# Fitting a minibinder to a PadR family regulator

The surface this binder covers is mostly helical, with a loop on one side and a strand on the other, and it mixes tyrosines and small polar residues with lysines and arginines. It belongs to a PadR family transcriptional regulator from Actinomycetota.

Target sequence: MTGDPLPKLPATAWAVLGLLSFPGERSGYDLKKWADASLRFFYWSPALSQIYSELKRLEQLGFAVSRIASQDELRNKRLYRITDSGQEALAAWARETPAGPPVLKHGVALRVWLGHLSEPEELRKTLVEHRDYAASTLVEVRASEDTAQDRWPFPALVLKWSERYWQAERDLADGMLADLEDLYRKREGEAAG

The 63-residue minibinder meets it with an N-terminal loop and two helices.

Starting binder: FDEEDAELYTPDQLALLYILQMGDRFVENNPDMTEEQANEYADELVDLFDAGDFEGIIEILSQ

The predicted pose of the binder on its target:
């Protein structure tokens, strides 16, 4: 009933319910693949164990149901789908729970901030590895965006946002590398002087 | 698993999560396992847990 307060659930439960809210029936592994191809780039992709644990809770709450589908003669596959009450709860959660500002905990920036504790080559390696990771992630985001753009308009919008974010991560890493090299060059010039 | 959400888990939910995490390690140790086999493995653990079949759970996790 619409008058009931929202259940208090962990963030992972709402994320799994969100993954179920797209049309179709899905196994837990299908949900993991969707999370890896979408949520991972701007939020996080829950572990498969967490997905299955939350699916059980969501069924107990009546927010999800499942059925057994034959995959072949020897194997069955449990497929989950969101219920009407699950859709209502998720919509209410999305509407009523403040999104809040993002909190940036950027480990690479923290390592440079602590750079007085590091050898120059250690920081260079850290920044190069992050730049390469961002570049690789950007390729994956673009592939997911191409897949989603004609099927799931709202995920496609967020994937476009994620493309811009990972472009920025790559560009910031390159910029930090250049700034770091300028810093080291100045420090060597001062020591030589 | 978010520690800030820890109080939102019942003992049964934590037990199931632990069992499924042990199953994740088994799947990781068997790289030849197909997607369908990995999914069936997780589904079977959930079903055994719901039935209270702890001998069945131990048998699967001991492989």
């Amino acid at each position: 009933m619409t008058g009931d307060p929202l259940p208090k659930l962990p963030a992972t439960a709402w994320a799994v319910l969100g993954l179920l809210s797209f049309p179709g029936e899905r196994s837990g592994y299908d949900l993991k693949k969707w999370a890896d191809a979408s949520l991972r780039f701007f939020y996080w992709s829950p572990a498969l164990s967490q997905i299955y644990s939350e699916l059980k809770r969501l069924e107990q709450l009546g927010f999800a149901v499942s059925r057994i589908a034959s995959q072949d003669e020897l194997r069955n596959k449990r497929l989950y789908r969101i219920t009407d009450s699950g859709q209502e709860a998720l919509a209410a959660w999305a509407r009523e729970t403040p999104a809040g500002p993002p909190v940036l905990k950027h480990g690479v920036a923290l390592r440079v901030w602590l750079g007085h504790l590091s050898e120059p080559e250690e920081l260079r390696k850290t920044l190069v590895e992050h730049r390469d990771y961002a570049a690789s992630t950007l390729v994956e985001v673009r592939a997911s965006e191409d897949t989603a753009q004609d099927r799931w308009p709202f995920p496609a919008l967020v994937l476009k946002w994620s493309e811009r974010y990972w472009q920025a991560e790559r560009d910031l890493a390159d910029g930090m590398l250049a700034d770091l090299e300028d810093l080291y060059r100045k420090r060597e010039g001062e020591a030589a002087g | 698993f978010d520690e800030e959400d820890a109080e939102l888990y019942t003992p049964d939910q934590l037990a199931l999560l632990y069992i499924l995490q042990m199953g994740d390690r088994f799947v990781e140790n068997n790289p030849d396992m197909t997607e369908e086999q990995a999914n069936e493995y997780a589904d079977e653990l959930v079903d055994l847990f719901d039935a209270g079949d702890f001998e069945g759970i131990i048998e699967i996790l001991s492989q």

All structures and binding effects here come from computation rather than measurement. Each mutant is made from the best binder so far, called the reference, and compared with it. Its mutations are carried forward only if predicted binding improves.

## Glu35→Asp

Is the Glu35→Asp mutant worse at binding than the reference? No, they are predicted to be comparable. On the second helix, the shorter acid still touches target Tyr29 and forms a salt bridge with target Lys33. An added hydrogen bond to Tyr29 brings no clear benefit.

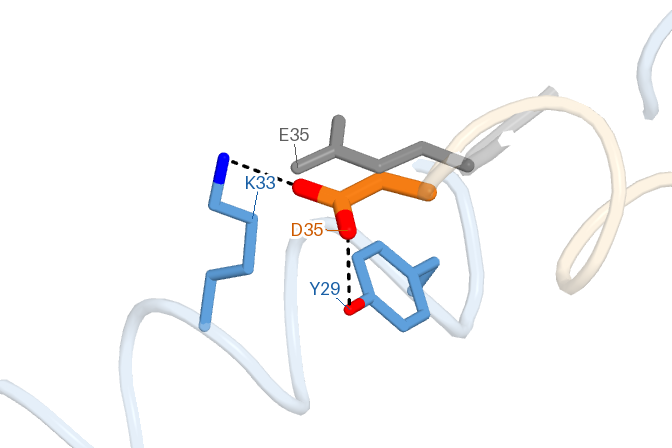
Glu35→Asp beside target Tyr29 and Lys33, with the old side chain gray, the new one orange and target residues blue. In every panel, a dashed line is a polar contact in that particular model; the text follows the consensus of the predictions, so the two can differ.

## Leu17→Tyr

Would you regret ordering Leu17→Tyr? Probably, since predicted binding gets worse. This first-helix leucine rests against target Ser49, Gln50 and Ser53. Tyrosine may be too bulky there, although its position is uncertain.

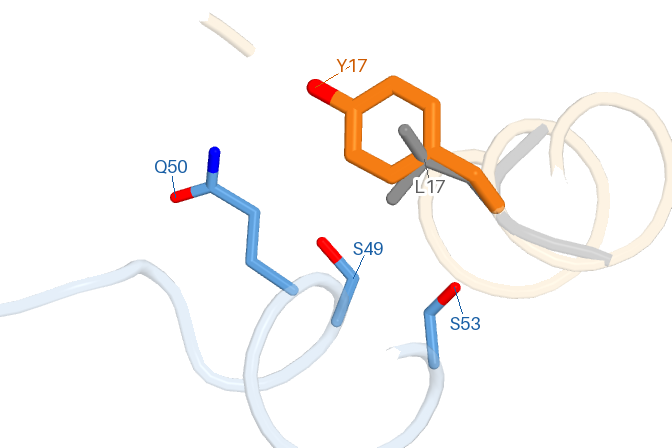
Leu17→Tyr with target Ser49, Gln50 and Ser53.

## Asn39→Thr

Is binding lower or higher after Asn39→Thr? Neither, as it is computed to be essentially the same. The second-helix asparagine hydrogen-bonds to target Tyr52 and the backbone of target Tyr29. Threonine cannot be placed reliably, so the contacts do not explain this tolerance.

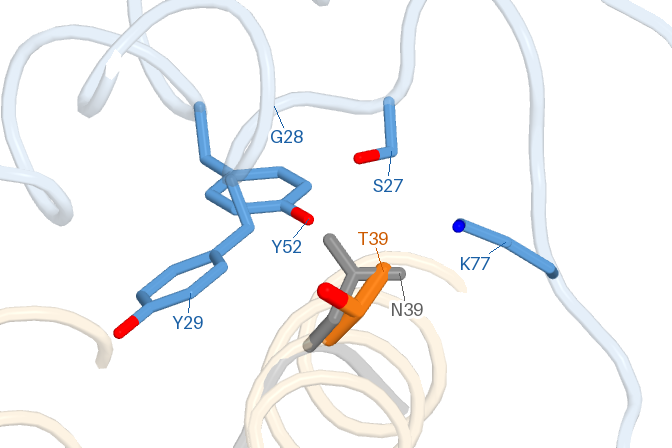
Asn39→Thr near target Tyr29 and Tyr52.

## Gln13→Thr + Glu35→Met

Should we expect Gln13→Thr + Glu35→Met to keep, gain or lose binding? It is likely to lose some. Gln13, on the first helix, lies against target Arg57, which threonine may not reach. Methionine cannot keep Glu35's salt bridge to target Lys33. Neither new side chain has a clear position, and either could be responsible.

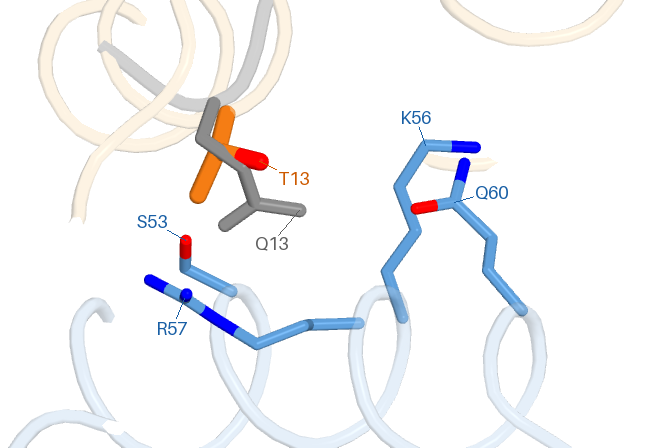
Gln13→Thr near target Lys56 and Arg57.

## Tyr9→Phe + Glu36→Lys

Does Tyr9→Phe + Glu36→Lys make this a weaker binder? Yes, it is predicted to be weaker. In the loop, Tyr9 touches target Pro10 and hydrogen-bonds to target Glu54, while second-helix Glu36 bonds to target Gln71. The missing hydroxyl or the reversed charge could matter, but the new contacts are unresolved.

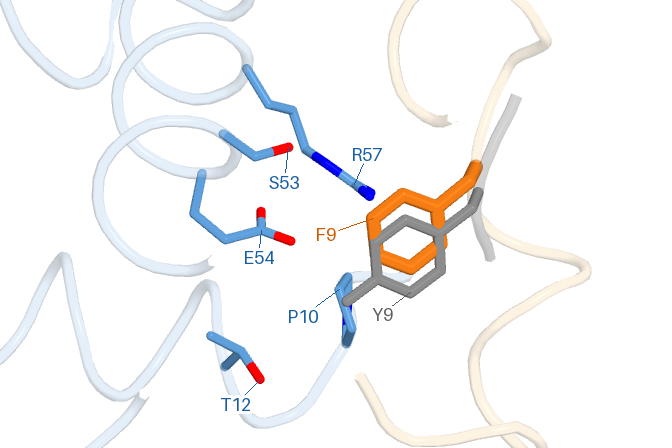
Tyr9→Phe with target Pro10, Glu54 and Arg57.

## Leu16→Lys + Glu36→Asp

Would the design bind better or worse after Leu16→Lys + Glu36→Asp? Worse, according to the prediction. First-helix Leu16 leans on target Lys56, which might repel another lysine, and aspartate may fall short of target Gln71. With neither placed reliably, the cause stays open.

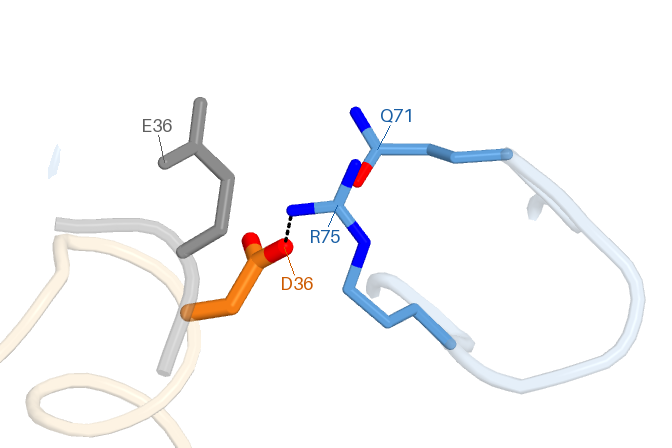
Glu36→Asp with target Gln71 and Arg75.

## Asp5→Glu + Glu35→Gln

Is Asp5→Glu + Glu35→Gln worse at binding than the reference? No, their modelled binding is comparable. The longer loop acid keeps both the contact with target Pro10 and the hydrogen bond to target Ala11's backbone. Gln35 stays against target Tyr29 without the salt bridge to target Lys33, suggesting that this bridge is dispensable.

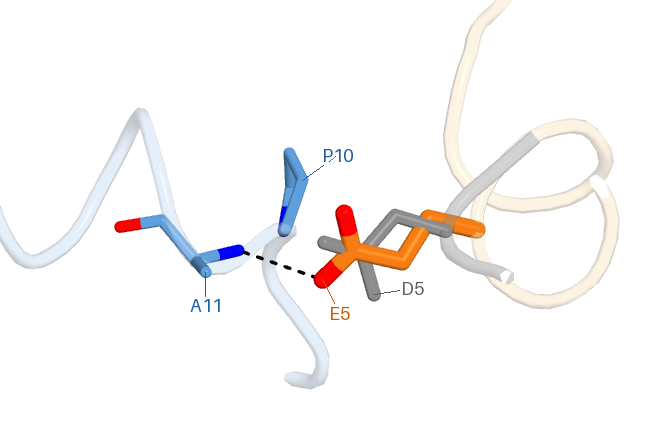
Asp5→Glu beside target Pro10 and Ala11.

## Gly23→Leu + Asn39→His

Would you regret ordering Gly23→Leu + Asn39→His? No, predicted binding improves greatly, and this mutant becomes the reference. On the first helix, Gly23 has no steady contact, whereas leucine reaches target Leu48. His39 keeps asparagine's hydrogen bonds and its contact with target Tyr29, and also nestles against target Lys32, Leu48 and Tyr52.

Binder Ala42 now meets that leucine too, so burying its hydrophobic side chain plausibly explains the gain, though neither mutation can be credited alone. Elsewhere, binder Glu36 reaches target Tyr29, and binder Glu35 comes close to target Asp36. Binder Asp5 loses its bond to target Ala11, and binder Leu17 leaves target Gln50.

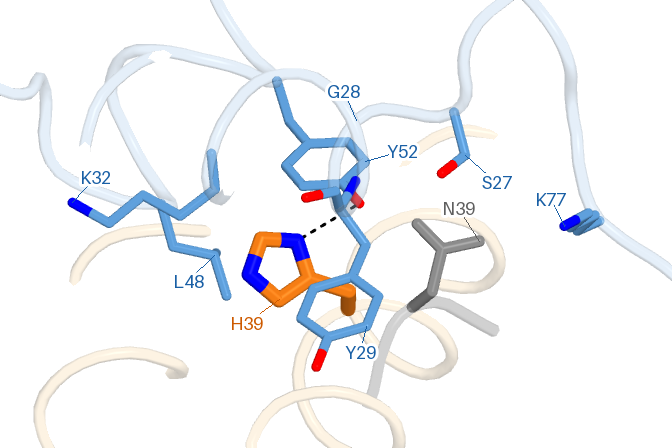
Asn39→His among target Tyr29, Lys32, Leu48 and Tyr52.

## Glu35→Pro

Is binding lower or higher after Glu35→Pro? It is predicted to be higher, so Pro35 joins Leu23 and His39 in the reference. Proline keeps the contact with target Tyr29 while removing a negative charge near target Asp36, which may relieve repulsion. The earlier neutral replacements come from a reference without that close approach, perhaps explaining why they show no such benefit.

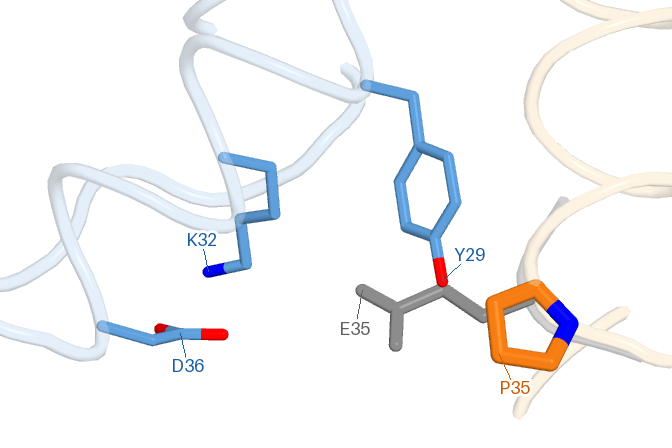
Glu35→Pro with target Tyr29, Lys32 and Asp36.

## Leu20→Lys + His39→Trp

Is Leu20→Lys + His39→Trp expected to keep, gain or lose binding? It is likely to lose a great deal. First-helix Leu20 sits against target Ser49, Tyr52 and Ser53, where lysine might bury a charge. Tryptophan could overcrowd histidine's place by target Tyr29 and Leu48. Both ideas are tentative because the new geometry is unclear.

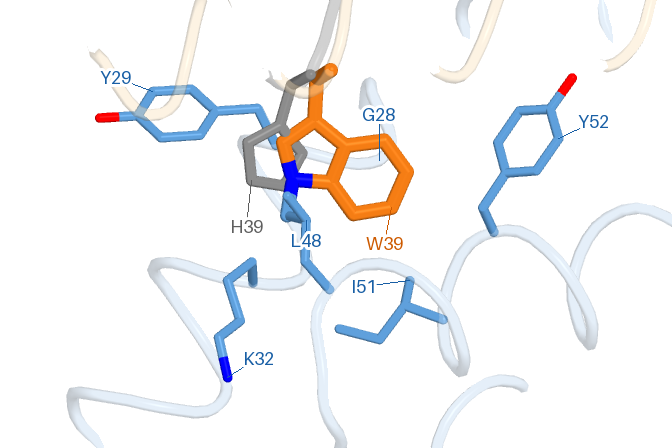
His39→Trp among target Tyr29, Lys32, Leu48 and Tyr52.

## Tyr9→Gln

Does Tyr9→Gln weaken the binder? Yes, computed binding is weaker. Tyrosine lies against target Pro10 and Arg57 and hydrogen-bonds to target Glu54. Glutamine offers only a hydrogen bond to Arg57, and binder Glu44 loses its salt bridge to target Arg75. Together with the phenylalanine mutant, this suggests that both ring and hydroxyl are useful.

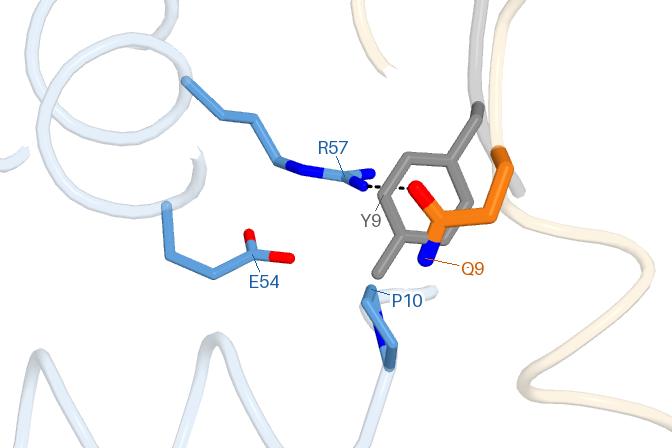
Tyr9→Gln with target Pro10, Glu54 and Arg57.

## Leu8→Phe + Leu20→Ala

Would binding be better or worse after Leu8→Phe + Leu20→Ala? Far worse, the model predicts. In the loop, Phe8 preserves leucine's contacts with target Lys8, Leu9, Pro10 and Arg57. Ala20 keeps target Ser49 but loses Tyr52 and Ser53. That gap is the likelier cause, though the mutations are not separated. Binder Val46 now touches target Tyr52, while binder Tyr9 leaves target Pro10 and the Glu44 bridge disappears.

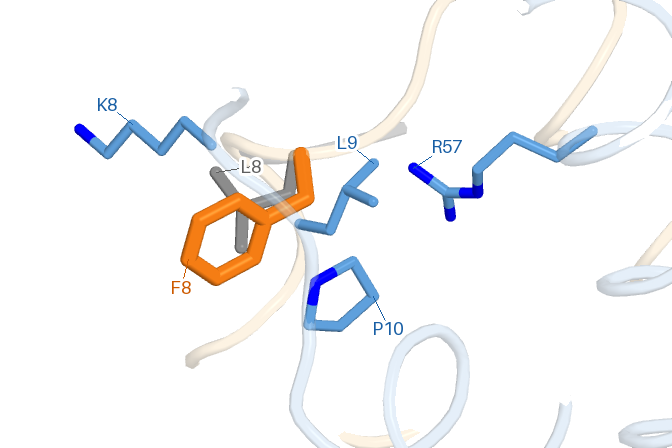
Leu8→Phe beside target Lys8, Leu9, Pro10 and Arg57.

## Asp12→Glu

Is the Asp12→Glu mutant a poorer binder than the reference? No, the predictions are comparable. This first-helix aspartate has no regular partner, and glutamate only grazes target Gln60, probably too lightly to matter.

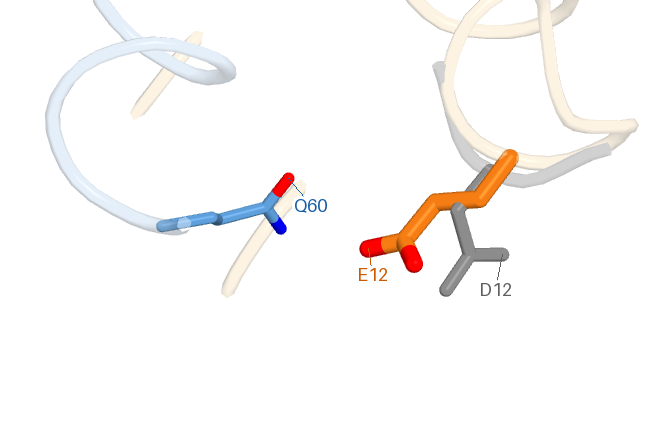
Asp12→Glu near target Gln60.

## Asp24→Gln + Asp43→Leu

Is Asp24→Gln + Asp43→Leu an order you would regret? Probably, because predicted binding falls sharply. First-helix Asp24 hydrogen-bonds to both the backbone and side chain of target Ser49, while second-helix Asp43 merely brushes target Tyr52, Lys77 and Arg78. Disrupting the serine bonds seems the likelier cost, but neither replacement is reliably placed or tested alone.

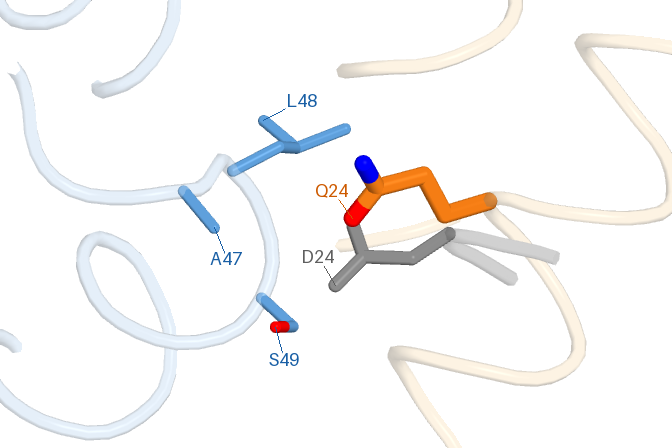
Asp24→Gln with target Ala47, Leu48 and Ser49.

## Leu20→Glu + Glu36→Trp

Is binding lower or higher after Leu20→Glu + Glu36→Trp? It is computed to be much lower. Glutamate puts a charge where leucine covers target Tyr52, and tryptophan adds bulk by target Tyr29. Their contacts are uncertain, but another large loss involving Leu20 points toward a need for hydrophobic packing there.

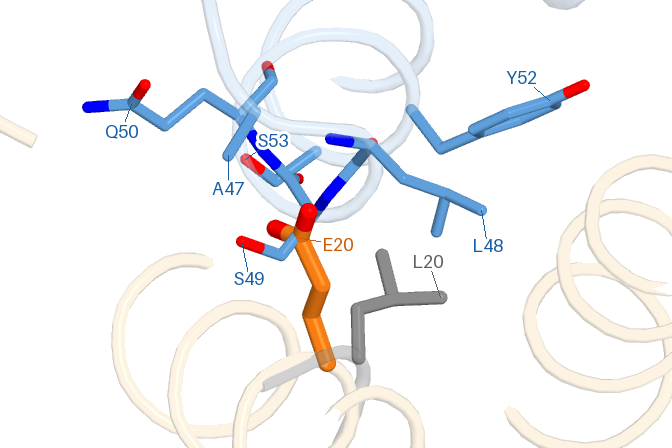
Leu20→Glu, laid onto the reference's pose, near target Ser49, Tyr52 and Ser53.

## Asp5→Glu

Would you expect Asp5→Glu alone to keep, gain or lose binding? It is likely to keep it. Glutamate stays against target Pro10 and restores the bond to target Ala11's backbone, while binder Glu44 loses its salt bridge. The mutation is not retained.

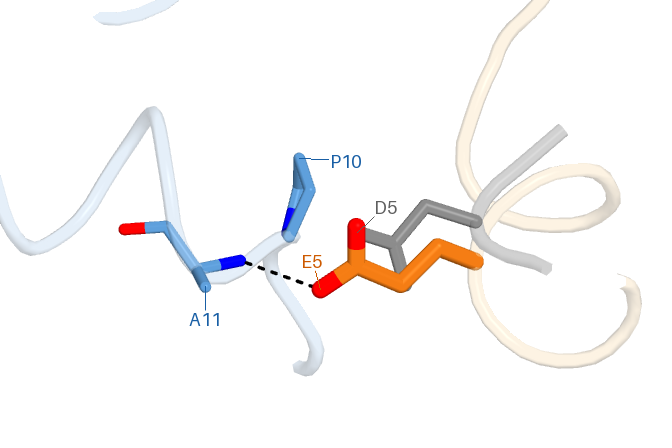
Asp5→Glu with target Pro10 and Ala11.

## Glu36→Leu + Asp47→Leu

Does Glu36→Leu + Asp47→Leu make a weaker binder? Yes, modelled binding weakens. Leu36 still touches target Tyr29, but on the same helix Leu47 trades a salt bridge with target Arg78 for a glancing contact. The Glu44 bridge also goes. Lost charge pairing is a plausible cause, although Leu36 may contribute.

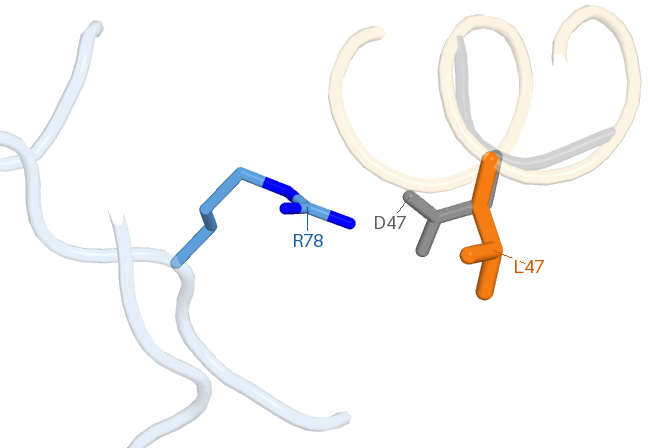
Asp47→Leu beside target Arg78.

## Thr10→Ser

Would the design bind better or worse after Thr10→Ser? Neither, as it is predicted to be similar. Neither loop residue steadily touches the target. Binder Glu44 loses its bridge here too, suggesting that this loss alone costs little.

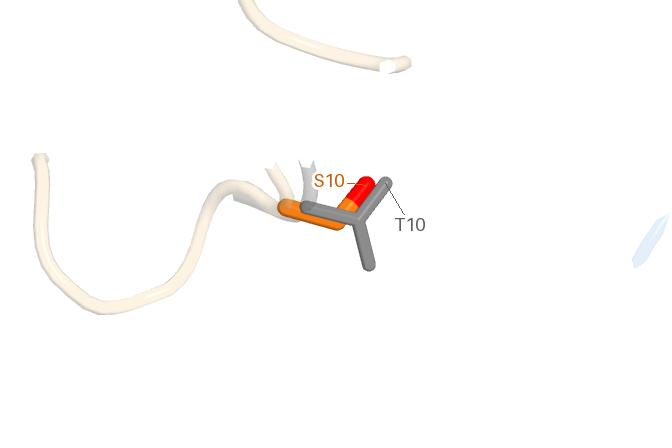
Thr10→Ser, with no target residue close enough to draw.

## What this target wants from a binder

The best design carries Gly23→Leu + Glu35→Pro + Asn39→His and is predicted to bind far better than the start.

Final binder: FDEEDAELYTPDQLALLYILQMLDRFVENNPDMTPEQAHEYADELVDLFDAGDFEGIIEILSQ

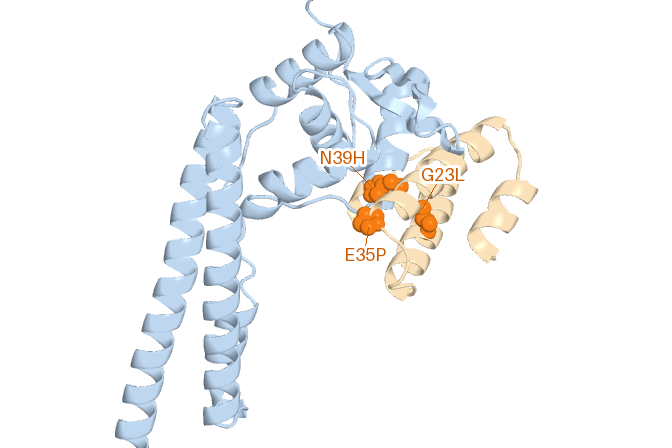
The final complex, with the target pale blue, the binder pale orange and side chains that differ from the start as orange spheres.

The predictions favor close packing around target Leu48 and Tyr52, supplied by binder Leu20, Leu23 and Ala42, with His39 adding a compact ring that can hydrogen-bond. Nearby, they favor uncharged Pro35 against target Tyr29, and leucine over tyrosine at binder position 17.

Around this center, the favored design pairs Tyr9 with target Pro10 and Glu54, Asp24 with target Ser49, and Asp47 with target Arg78. Binder positions 5, 10 and 12 tolerate conservative changes.

The predictions argue against shrinking or charging position 20, replacing Tyr9, removing the acids at 24 and 47, or leaving an acid beside target Asp36. The evidence for positions 20, 23, 24 and 47, and for histidine at 39, comes from paired mutations, so their individual roles remain inferences.